Side-chain swaps in a minibinder against HypA

The target was the hydrogenase maturation factor HypA from Cohaesibacter: MHELSLCQSLIQLTERIANSYNASKVIGVTVEMGTAVAIEEDTFRFCFDAVANDTIADGSKLTIEWIRLKLQCQLCGNSYHPTSPVIPEPCPQCGSFDTKCLSGREFTVKHIEVEEKAKEIELH

The starting design was a 65-residue minibinder: QAAIRDDGRRIIDFQGNPAAQYILRLMLMFLMMVEEEEEGESEEEREERERIIEAFIDMIVSLLQ

The site combined a helical face of the target, bearing S9, L13, R16, I17 and Y21, with a neighbouring strand around F107 to E116. The binder's second strand paired with that target strand, while its two helices covered the adjoining surface. All structures and binding outcomes here were predicted by computer, not measured. Each trial was made on, and compared with, the best design so far, called the working design.

1. A3V+L28M. Binder A3 had no steady target contact, while L28, in the first helix, lay against target S9, L13, F107 and T108. Under these swaps, predicted binding was essentially unaffected, and the working design stayed. V3 made no steady contact either, and M28 kept only F107 and T108, suggesting that another nonpolar side chain could serve there.

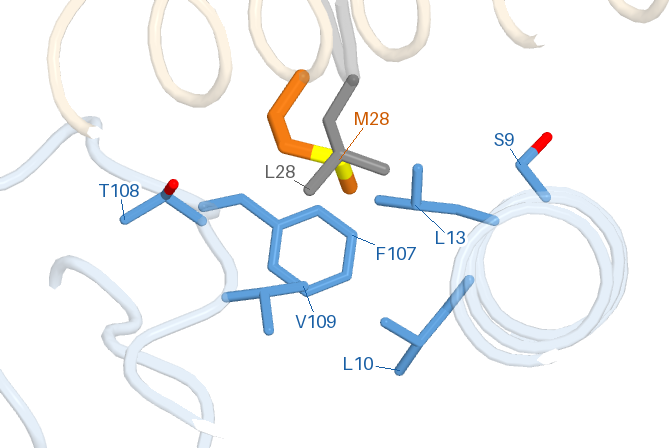
L28M near target S9, L13, F107 and T108, with the old side chain gray, the new one orange and target residues blue. Dashes in these pictures mark polar contacts in a single prediction; the text goes by what most predictions agree on, which may be fewer bonds.

2. F14R+E35D. Binder F14, in the loop after the pairing strand, rested on target I17 and V109 and made a backbone hydrogen bond with K110. Binder E35, in the first helix, hydrogen-bonded to target S9. With both swaps, engagement was predicted to be impaired, and they were discarded. No reliable pose emerged. A charge on a nonpolar patch or a shortened acid could each have been responsible.

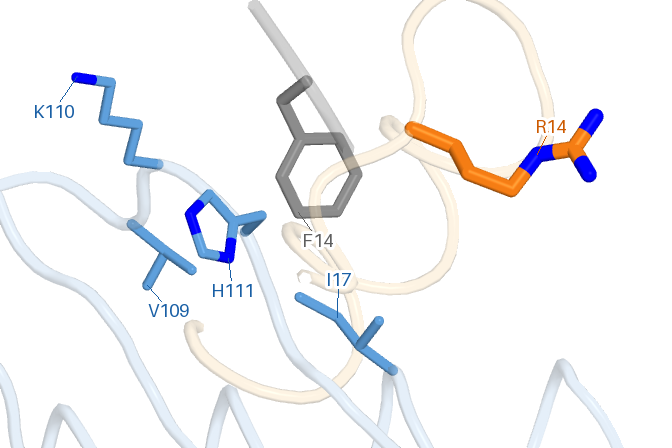
F14R near target I17, V109 and K110, with the variant laid onto the earlier design's pose.

3. F14D+I53F. Binder F14 sat on target I17 and V109, while I53, in the second helix, only grazed target Q12. The variant was dropped, with weaker predicted binding. Its placement was uncertain. Aspartate probably suited the nonpolar patch poorly, although the added bulk at position 53 could not be excluded.

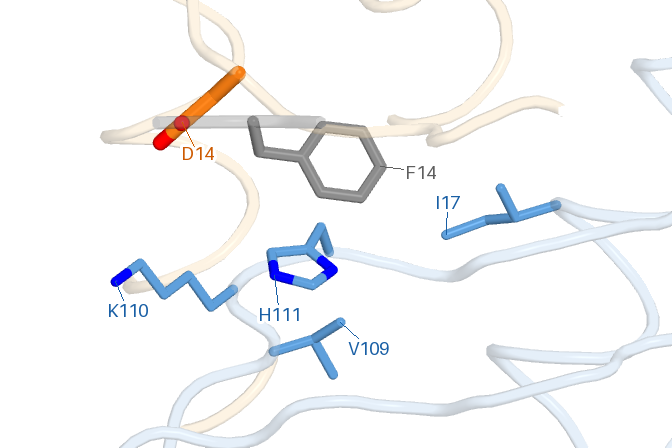
F14D near target I17, V109 and K110.

4. I53D. This swap alone replaced the binder isoleucine that brushed target Q12. Under I53D, predicted binding was better, and the variant became the working design. D53 hydrogen-bonded to target S9. Binder L24, L31 and I57 picked up target V109, L6 and L13 respectively, while binder L24 and M27 left L13. Either the new bond or the repacking may have helped in this particular sequence.

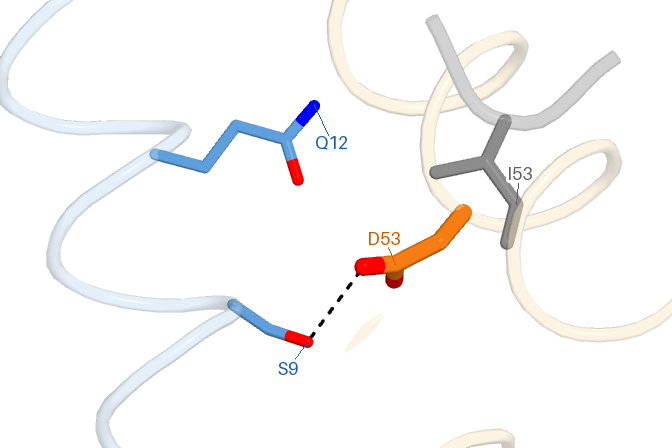
I53D near target S9 and Q12.

5. I60L. Binder I60, in the second helix, leaned on target L13. With leucine there, engagement was expected to be impaired, so isoleucine stayed. L60 held no steady target contact. The two residues are isomers, but isoleucine branches nearer the backbone, and that shape apparently reached the target better.

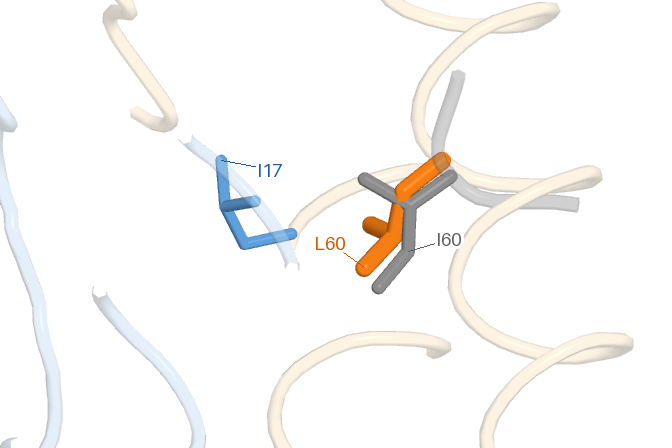
I60L near target I17, with the old binder laid onto the new pose.

6. I12K+F14V. Binder I12, on the pairing strand, nestled against target I17, Y21 and V114, with a backbone hydrogen bond to I112. Binder F14 covered target I17, V109 and K110. The variant was dropped, as its predicted binding was far worse. It had no dependable pose. Adding a charge and removing a ring probably disrupted one continuous nonpolar patch, though the two effects were not separated.

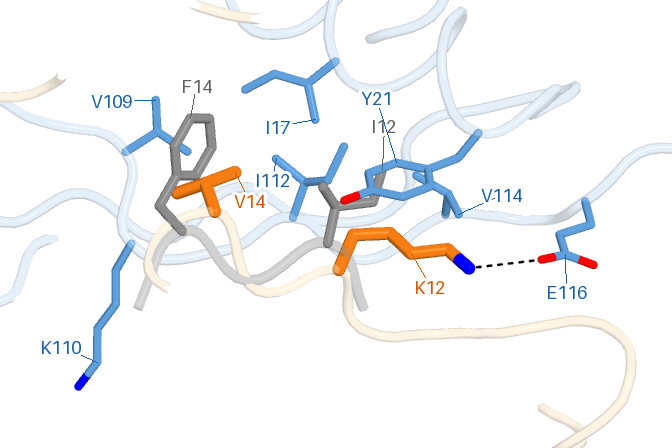
I12K+F14V near target I17, Y21, V109, K110 and V114.

7. R9K. Binder R9, on the pairing strand, formed a salt bridge with target E113. Under R9K, computed binding was about the same, and arginine stayed. K9 lay against target I27 instead, so the bridge appeared dispensable, at least with another long, positive side chain in place.

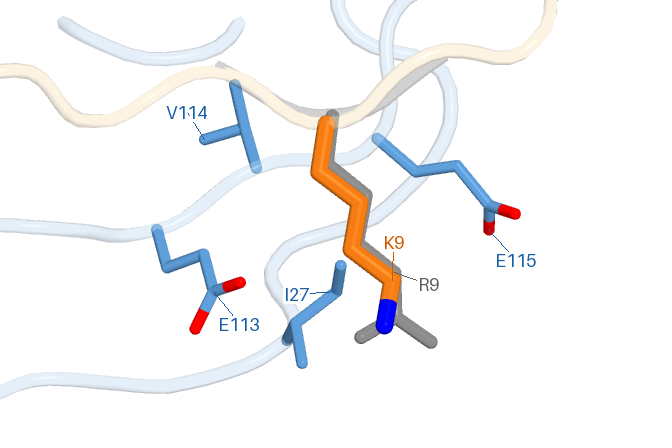
R9K near target I27 and E113.

8. F14E. Only the binder ring over target I17, V109 and K110 was changed. With glutamate there, engagement was predicted to be severely impaired, and the swap was rejected. No trustworthy pose was found. This trial isolated position 14, and the likely cost was trading a large nonpolar surface for a charge that prefers water. The earlier arginine, aspartate and valine variants fitted that reading.

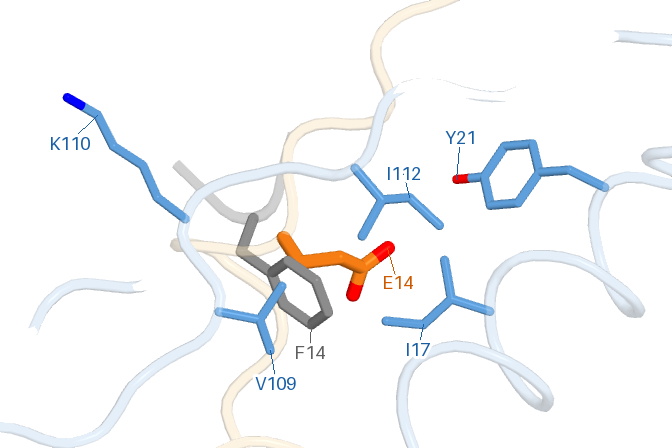
F14E near target I17, V109 and K110.

9. Q1K+L28Q. Binder Q1 had no steady target contact, and L28 lay on target F107 and T108. The variant was dropped for weaker predicted binding. K1 found no partner, while Q28 kept both neighbours and added a hydrogen bond to the F107 backbone. That bond may not have repaid the cost of taking an amide out of water, although Q1K could also have contributed.

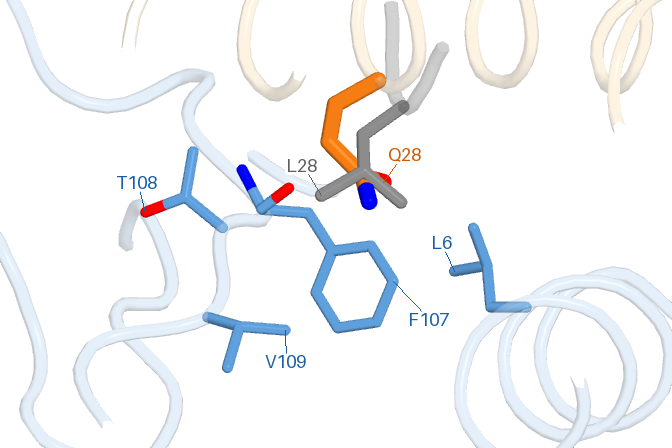
L28Q near target F107 and T108.

10. R5Y+E35F. Binder R5, on the first strand, had no steady target contact. Binder E35 now touched target H2 and hydrogen-bonded to S5. Under these swaps, predicted binding was far worse, and neither was kept. The variant could not be placed with confidence. Phenylalanine cannot replace the glutamate's hydrogen bond, which made E35F the likelier, but unproven, cause.

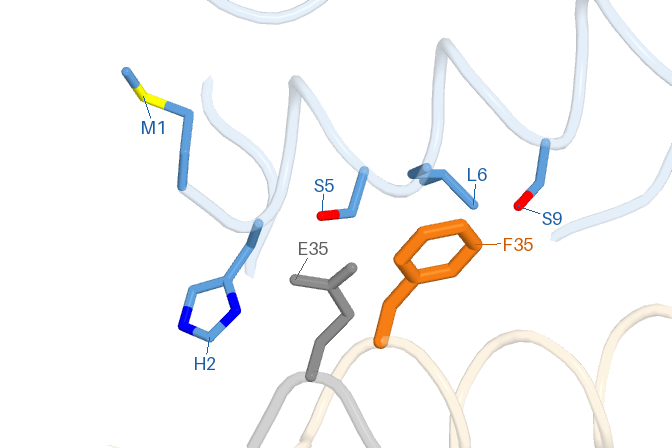
E35F near target H2, S5 and S9, with the variant laid onto the earlier design's pose.

11. A3V+R10L. Binder A3 lacked a steady contact. R10, on the pairing strand, lay against target Y21, formed a salt bridge with E116 and made a backbone hydrogen bond with V114. With both swaps, engagement was predicted to be enhanced, and both entered the working design. L10 gave up the bridge, kept the other contacts and added packing against V114, while V3 showed no steady contact. Leucine plausibly suited the nonpolar Y21 and V114 surface, but neither swap was tested alone.

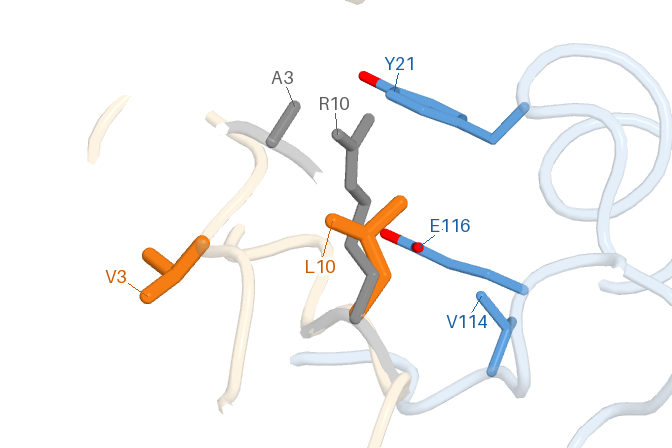
A3V+R10L near target Y21, V114 and E116.

12. I12L. Binder I12 fitted among target I17, Y21 and V114. The variant was dropped, with far weaker predicted binding. L12 kept Y21 and the backbone bond to target I112, but traded packing on I17 and V114 for I112. Binder D53 also lost its bond to target S9. Being nonpolar was apparently not enough here: isoleucine's branching probably fitted the site better, and it also favors strand structure.

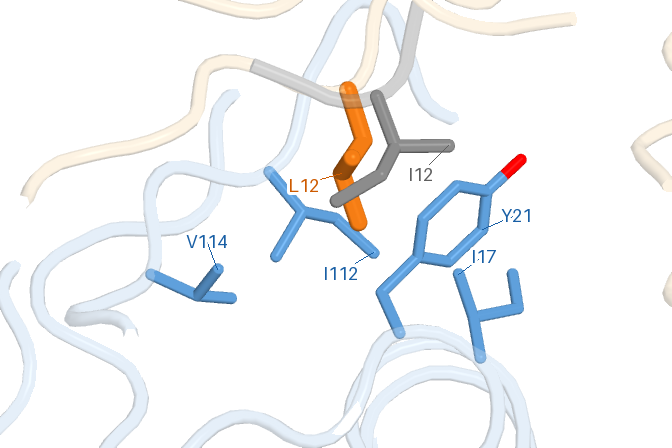
I12L near target I17, Y21, I112 and V114.

13. L28I. Binder L28 rested on target F107 and T108. Under L28I, predicted binding was little changed, so leucine stayed. I28 held F107 and exchanged T108 for target L6. Together with the methionine and glutamine variants, this suggested that position 28 depended more on nonpolar character than on exact shape.

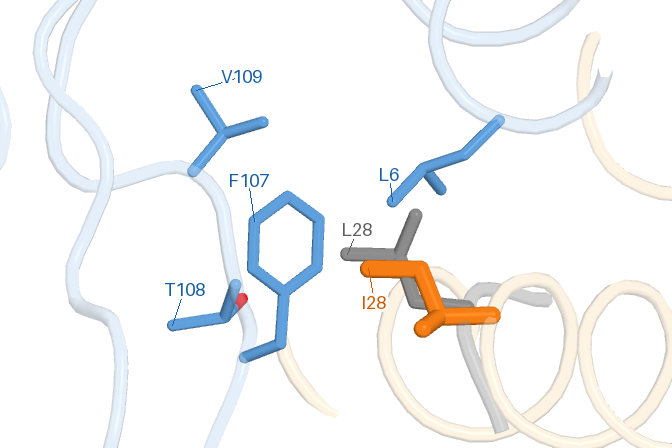
L28I near target L6, F107 and T108.

14. M32G. Binder M32, in the first helix, reached target L6, I39 and F107. With glycine there, engagement was expected to be greatly impaired, and methionine stayed. The packing vanished, G32 made a backbone hydrogen bond to target S9, and binder L31 also lost target L6. Removing the side chain probably uncovered a nonpolar patch and may have loosened the helix.

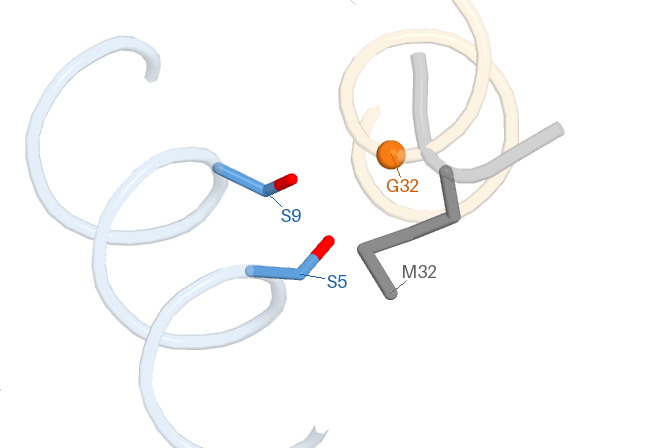
M32G near target S5 and S9, with the old binder laid onto the new pose.

15. D6E+M27F. Binder D6, on the first strand, had no steady target contact, and M27, in the first helix, touched target S9. The variant was a keeper, with better predicted binding, and became the working design. E6 made no steady contact, whereas F27 settled on target L13 and binder V61 gained target I17. A ring against leucine offered a plausible explanation, though a contribution from D6E remained possible.

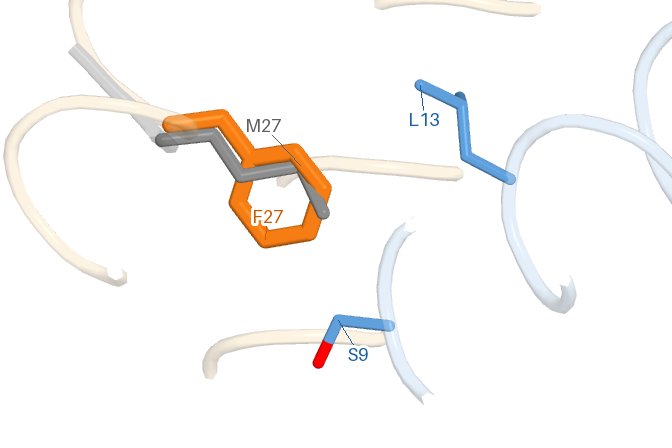
M27F near target S9 and L13.

16. R5Y+E54R. Binder R5 had no steady partner. E54, in the second helix, hydrogen-bonded to target Q12 and formed a salt bridge with R16. Under these swaps, computed binding was roughly unchanged, and the working design stayed. Y5 just brushed target E116, and R54 lost steady contact. Binder D58, which also paired with R16, may have sufficed. Tolerance of R5Y here added to the suspicion on E35F in trial 10.

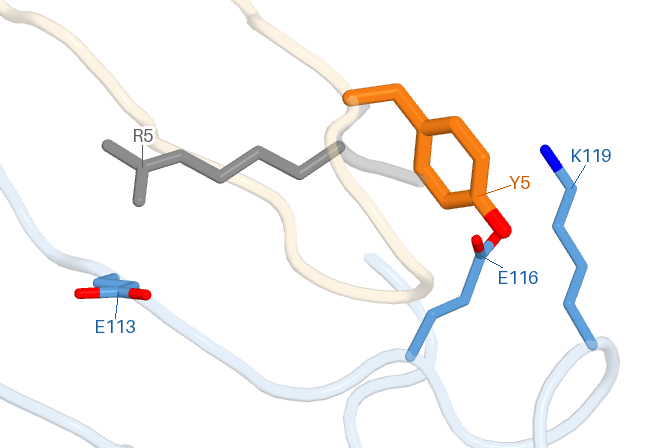
R5Y near target E113, E116 and K119.

17. L24Y+D58Q. Binder L24, in the first helix, touched target V109, and D58, in the second, formed a salt bridge with target R16. With both swaps, engagement was predicted to be severely impaired, and they were discarded. Y24 hydrogen-bonded to target S9 and touched L13, F107 and V109, but binder F27 lost L13, and Q58 scarcely reached R16. Crowding by tyrosine, loss of the charge pair, or both may have outweighed the new contacts.

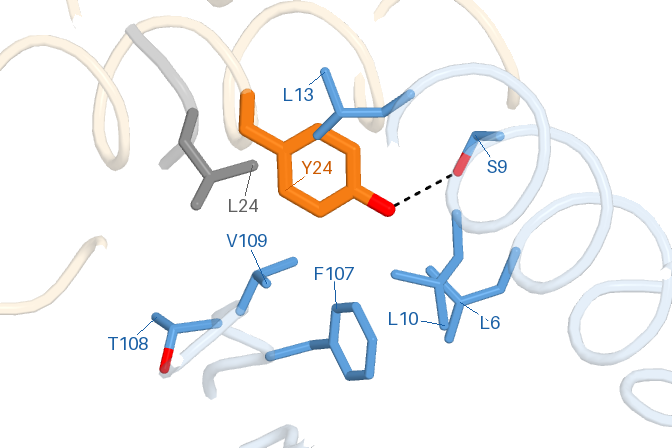
L24Y near target S9, L13, F107 and V109.

18. D53I. Binder D53 hydrogen-bonded to target S9, and this swap restored the original residue. The variant was a keeper, with better predicted binding. I53 only skimmed target S9 and Q12, while binder M32 and E35 gained target H2, and E35 hydrogen-bonded to S5. The contacts did not clearly explain why opposite swaps both helped. The preference at position 53 probably depended on the intervening changes, perhaps the F27 ring.

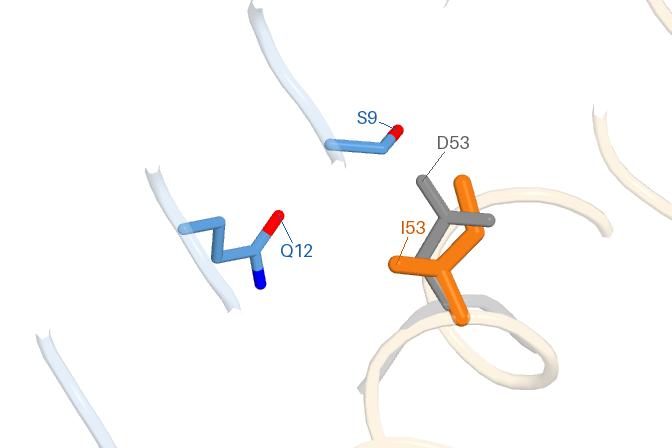
D53I near target S9 and Q12.

The best design overall came from trial 18 and carried A3V+D6E+R10L+M27F relative to the start. It had a confidently modelled interface and far better predicted binding than the starting design.

Its sequence was: QAVIREDGRLIIDFQGNPAAQYILRLFLMFLMMVEEEEEGESEEEREERERIIEAFIDMIVSLLQ

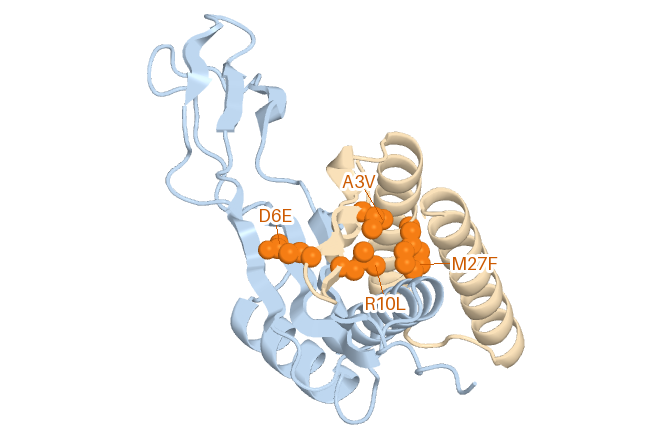
The final complex, with the target pale blue, the binder pale orange and side chains that differ from the start as orange spheres.

For this target, the predictions favored a binder strand paired with the target's K110 to E116 backbone and supported by well-fitted nonpolar side chains. The clearest preferences were binder I12 against target I17, Y21 and V114, F14 over target I17 and V109, M32 by target F107 and I39, and I60 on target L13. Binder position 28 accepted leucine, isoleucine or methionine. Binder L10 near target Y21 and F27 on target L13 were also favored, though each arrived with a second swap.

Among polar contacts, binder E35 near target S5 and D58 facing target R16 looked worth keeping, on evidence from paired swaps. The salt bridges from binder R9 and E54 appeared more expendable, and position 53 depended on context. The predictions argued against charges on the nonpolar patch, glycine at binder position 32, and leucine for isoleucine at positions 12 and 60. An extra hydrogen bond was no guarantee of better predicted binding.